Student: The target is a bacterial RES domain-containing protein, or possibly one domain of it: MTDRPAFRSWRSYWNFSREVSRRRRYIWSEETKVFLDTVAATVDKRIRELPPSKVFWRAQLGHGWRFEDQIDDDIPAAFEPKRMRPLADRAYEGRVNPKGIPCLYIATTKDSAMSEVRPGVGSLISVAQFKTTRALRLVDCSVHHASQKFYLEEPDADEREEAVWAQIDHAFADPVTRSDDTAGYAPTQLLAELFADLGYDGVVYKSAFGDDGFNIALFDLDAAEQLNCFLYRARKAVFEFTQEDNPYFIRKKSED

The starting design is a 63-residue minibinder: MRDYPRFDTQAEYIALFRQFYTDEELQDLLQDFFNRYQHLIRSDEDYIRFLQNFYYFDVREKQ

Where does it sit?

Tutor: The site combines target helices bearing W14, S17, R18 and H170 with loops bearing W10, R11, Q148 to E153, E244 and N246. All structures and outcomes here are computed, so they are plausible guesses rather than measurements. Each trial mutates the template, the best design so far.

Student: In the binder's second helix, D23 rests against target L152. How does D23E affect complex formation?

Tutor: It is predicted to be about as favourable as before. E23 only grazes L152, and while some contacts form elsewhere, the binder's salt bridges to target D174 and R18 disappear. These shifts may cancel out. The template keeps D23.

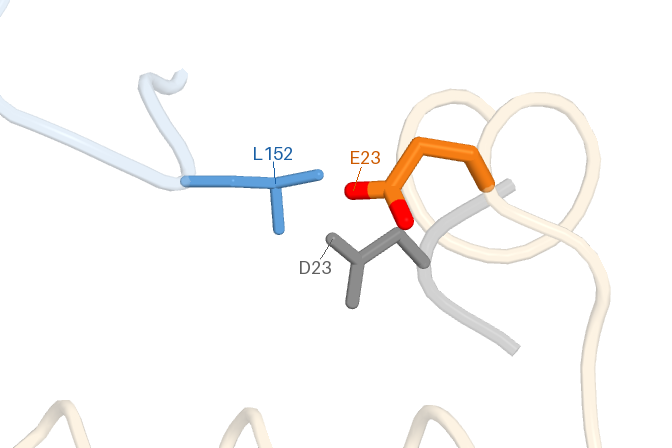
D23E beside target L152, with the old side chain in gray, the new one in orange and target residues in blue. The close-ups each come from a single predicted structure, whose polar contacts are dashed; a bond that most other predictions lack is treated as absent in the text.

Student: Binder I41, in the loop after the second helix, lies against target W14. Tell me what I41K does to affinity.

Tutor: It lowers predicted affinity sharply, and I41 stays. The variant cannot be placed reliably on the target, so its contacts are unknown. A charged lysine is probably a poor substitute for a branched hydrophobic side chain against that ring.

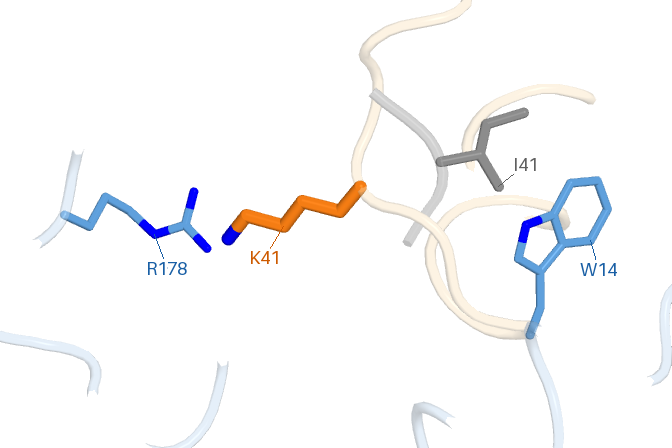
I41K laid onto the earlier design's pose, with target W14 and R178.

Student: Binder Q38, in the second helix, just brushes target Q148 and H170. Does binding go down with Q38F?

Tutor: No, it is predicted to go up, and this becomes the template. F38 packs against target W14, Q148, Q167 and H170, and the backbone of binder H39 gains a hydrogen bond to H170, although H39 loses one to target E244. The ring seems to fill space that glutamine leaves underused.

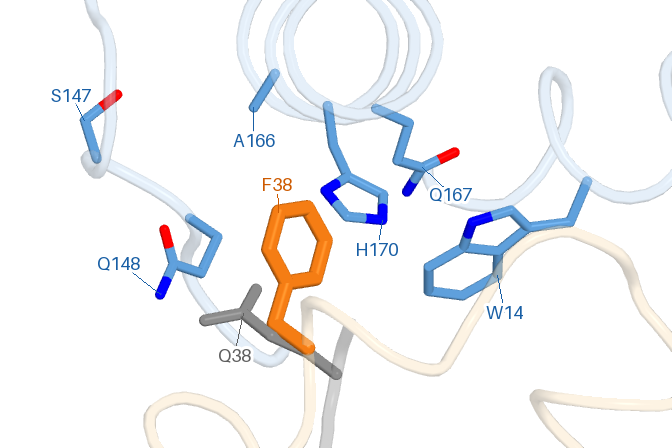
Q38F among target W14, Q148, Q167 and H170.

Student: Binder Q10, in the first helix, hydrogen-bonds to target R11 and the backbone of Y151 and L152. Binder F34, in the second, touches target W10, W14 and Q148 to F150, while F57, in the third, touches target N246. What's the verdict on Q10R, F34Y and F57I together?

Tutor: Unfavourable, with weaker predicted binding, so none is kept. R10 loses the hydrogen bonds and puts a positive charge near target R11. Y34 loses target W10, while I57 still touches N246. Charge repulsion is a plausible cause, but this trial cannot separate the mutations.

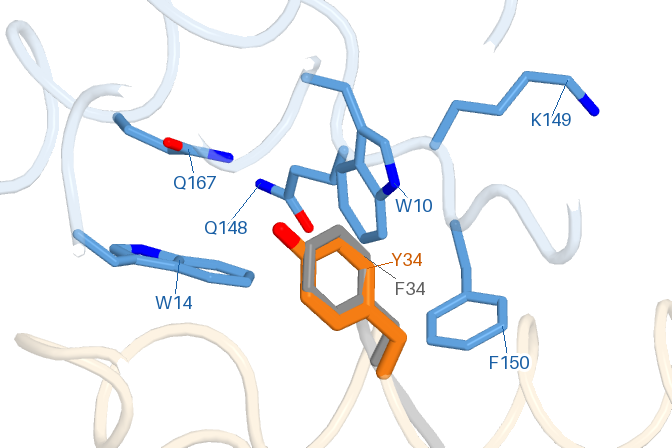
F34Y, one of this trial's mutations, with target W10, W14 and Q148 to F150.

Student: Binder F57 is back against target N246, then. Describe the change in affinity from F57E.

Tutor: Predicted affinity holds steady, and the template keeps F57. Glutamate still touches N246, which suggests that this contact with a polar residue does not need an aromatic ring.

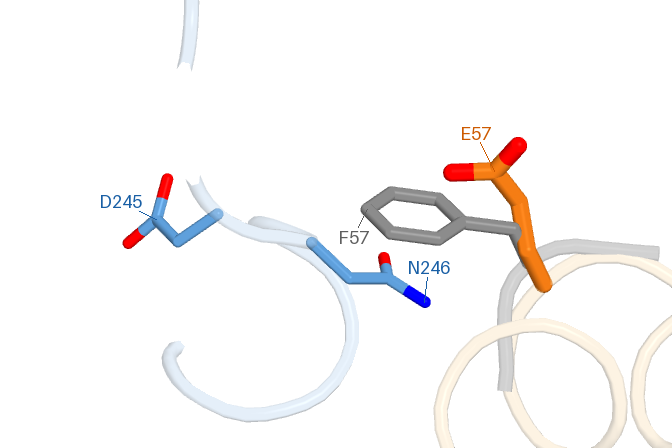
F57E near target D245 and N246.

Student: Binder F34 lies among target W10, W14 and Q148 to F150. Does binding survive F34Y alone?

Tutor: Yes, it is predicted to be about intact, and F34 stays. Y34 keeps those neighbours except W10. Binder F38 loses target W14, while binder Y37 and H39 regain target E244. The hydroxyl seems tolerable, so it is unlikely to explain the earlier combination's decline by itself.

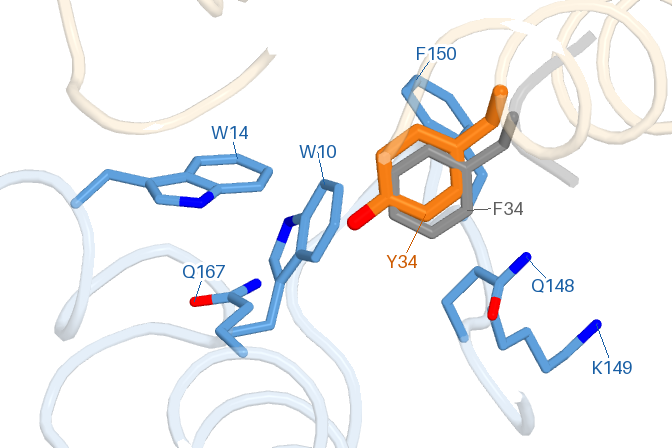
F34Y with target W10, W14 and Q148 to F150.

Student: Binder L30, in the second helix, packs against target F150. Predict the outcome of L30Y.

Tutor: Complex formation is predicted to be strongly disfavoured, so L30 remains. Y30 still touches F150, but contacts rearrange elsewhere, with binder I14 losing target L152, for example. The larger ring may crowd the packing around F150.

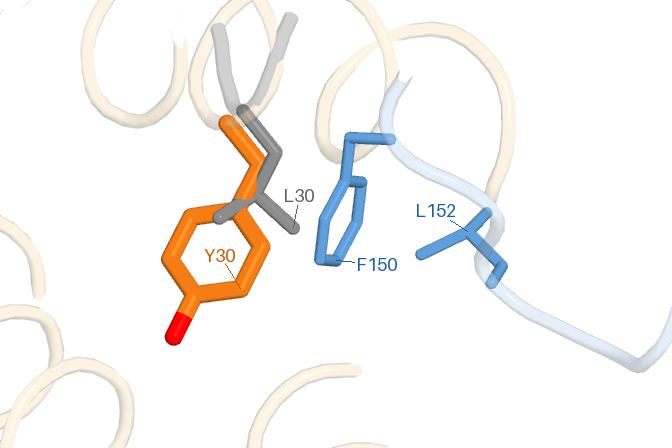
L30Y beside target F150 and L152.

Student: M1, at the binder's tip, touches target K252. What does M1Q do to affinity?

Tutor: It leaves predicted affinity about the same, and is not kept. Q1 finds no lasting partner on the target, so the methionine contact probably contributes little.

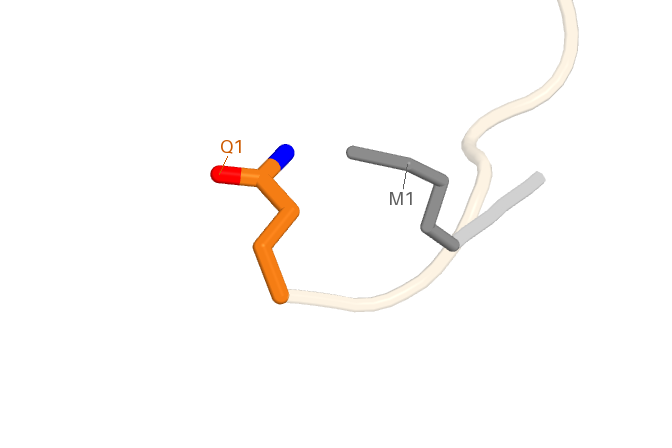
M1Q, with the old binder laid onto the new pose and no target residue close enough to draw.

Student: Binder Q10 hydrogen-bonds to target R11 and the backbone of Y151 and L152, and its neighbour A11 has no stable target contact. Binder Y47, in the third helix, touches target W10, R11, W14 and F150. Is binding reduced by Q10F, A11E and Y47F together?

Tutor: No, it is predicted to increase, and all three enter the template. F10 trades the hydrogen bonds for packing against target W10, R11, F150 and L152. E11 forms a salt bridge with target R11, and F47 keeps the tyrosine's neighbours. Added hydrophobic packing and charge pairing could both help, but no mutation can be credited individually.

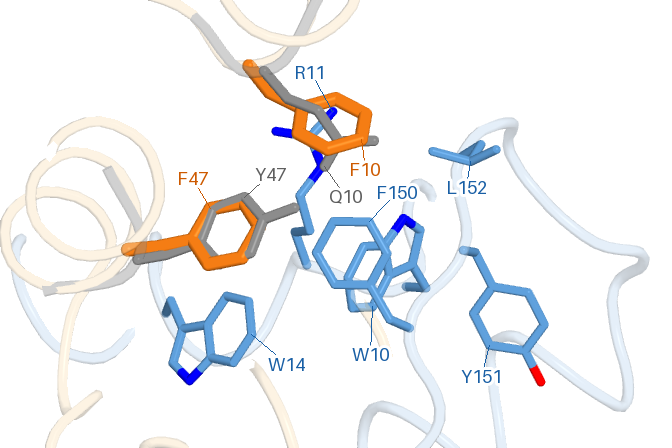
Y47F and Q10F with target W10, R11, W14, F150 and L152.

Student: Binder D44, early in the third helix, touches target W14, N15 and R18. It has a salt bridge to that arginine and a backbone-to-backbone hydrogen bond with W14. What's the verdict on D44E?

Tutor: Predicted binding is weaker, so D44 stays. E44 merely rests against target R18, without the salt bridge or the backbone bond, and binder S43 loses its contact with that arginine. The charge is unchanged, so the extra length may be pushing this stretch out of place.

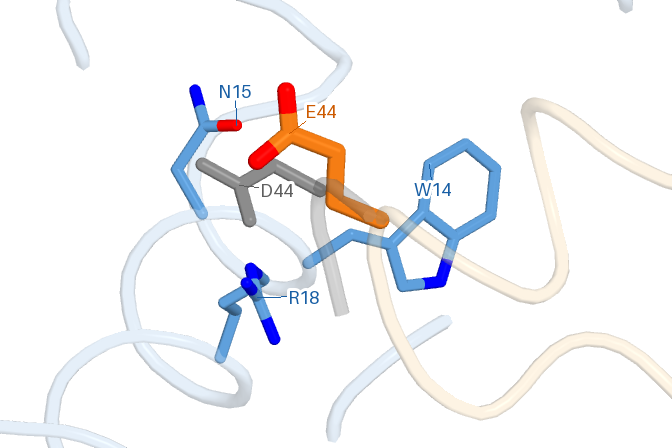
D44E with target W14, N15 and R18.

Student: Back to binder L30, against target F150. How does affinity change with L30W?

Tutor: Predicted affinity falls steeply, and the mutation is dropped. W30 touches F150, but binder F50 no longer does. Together with the tyrosine result, this suggests there is room for leucine but not for a large ring.

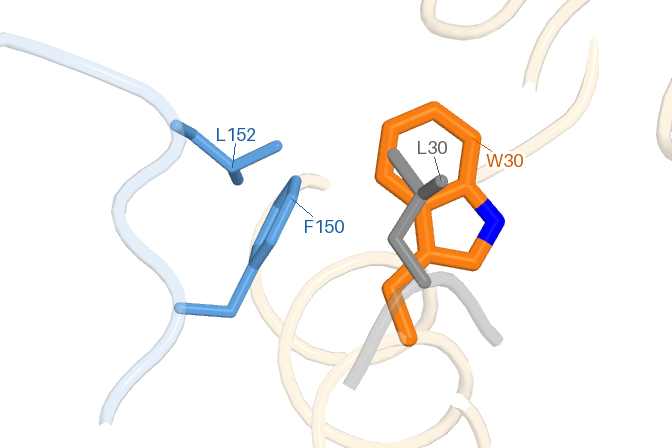
L30W beside target F150 and L152.

Student: Binder L51, in the third helix, also contacts target F150. Does binding survive L51M?

Tutor: Yes, with little predicted change, and the template keeps L51. Methionine maintains the contact, presumably because it is hydrophobic, flexible and similar in size.

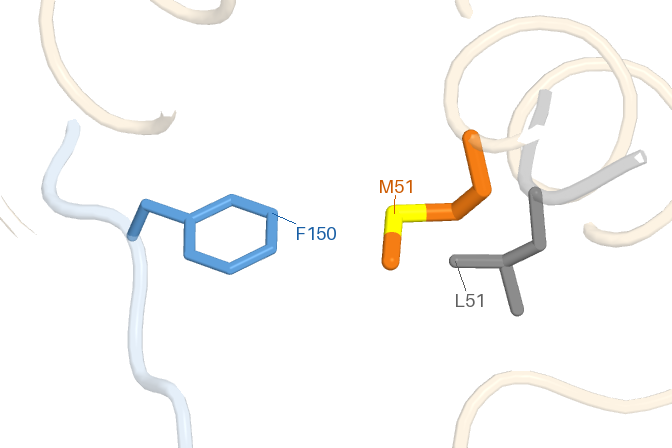
L51M beside target F150.

Student: Binder D44 still has its salt bridge to target R18, its backbone bond to W14 and its contact with N15. Predict the outcome of D44A.

Tutor: Complex formation is predicted to be largely unaffected, and D44 is retained. A44 loses the salt bridge and the N15 contact, but still touches target R18 and keeps the backbone bond to W14. Since glutamate loses that bond, a close backbone fit probably matters more here than charge.

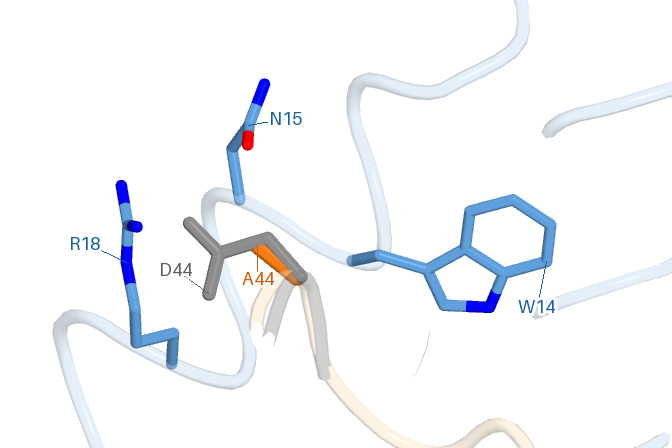
D44A with target W14, N15 and R18.

Student: Binder S43, in the loop before the third helix, touches target R18. Tell me what S43D does to affinity.

Tutor: It raises predicted affinity, and joins the template. D43 packs against target S17 as well as R18. A negative charge may suit this arginine-bearing helix, although D43 shows no salt bridge of its own.

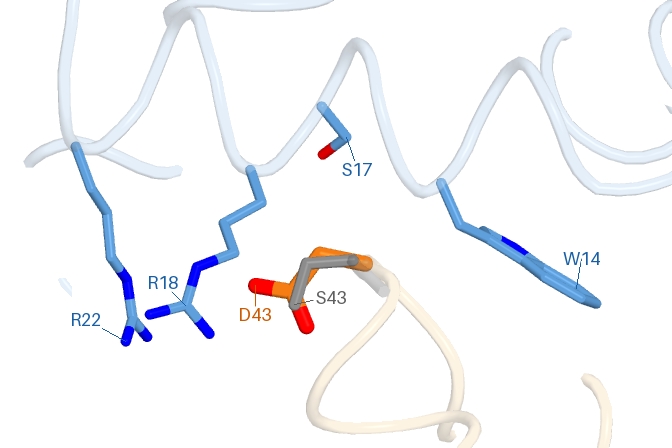
S43D with target W14, S17, R18 and R22.

Student: Binder Y56, in the third helix, touches target N246. Does binding drop with Y56L?

Tutor: No, it is predicted to stay level, and Y56 remains. Leucine makes no consistent target contact, so this part of the interface seems to contribute little.

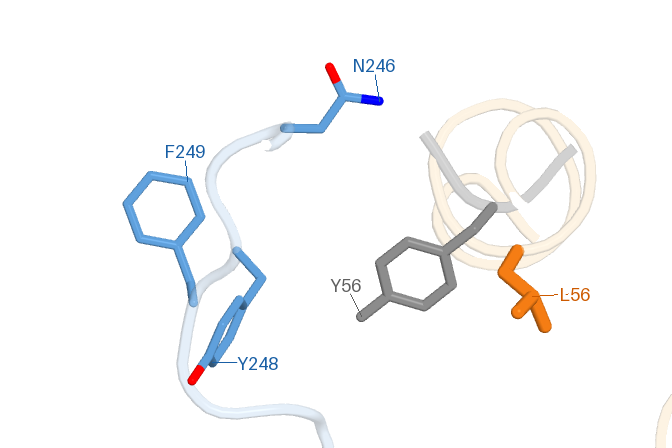
Y56L near target N246, Y248 and F249.

Student: Which design is best overall?

Tutor: The one carrying Q10F, A11E, Q38F, S43D and Y47F. It is predicted to bind far better than the start, with a confidently modelled interface.

Its sequence is: MRDYPRFDTFEEYIALFRQFYTDEELQDLLQDFFNRYFHLIRDDEDFIRFLQNFYYFDVREKQ

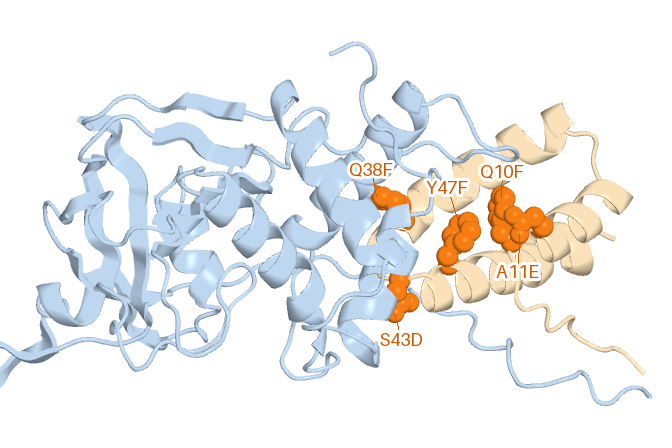
The final complex, with the target in pale blue, the binder in pale orange and side chains that differ from the start as orange spheres.

Student: So what does this target want from a binder?

Tutor: The predictions favor hydrophobic packing around target W10, W14, F150 and L152. The binder supplies it with rings at 34, 38 and 47, leucine at 30, isoleucine at 41 and leucine or methionine at 51. Phenylalanine at 10 fits too, though its support comes only from a combination. Around that core, binder Q27 and Q31 hydrogen-bond to the target's loop backbone.

Acidic side chains appear to suit the target's arginines, with binder E11 facing R11, and D43 and E45 facing R18. Position 44 favors a short side chain that preserves the backbone bond to target W14, while 1, 23, 56 and 57 tolerate the changes tried. The predictions argue against large rings at 30, lysine at 41, glutamate at 44 and, less certainly, a positive charge at 10.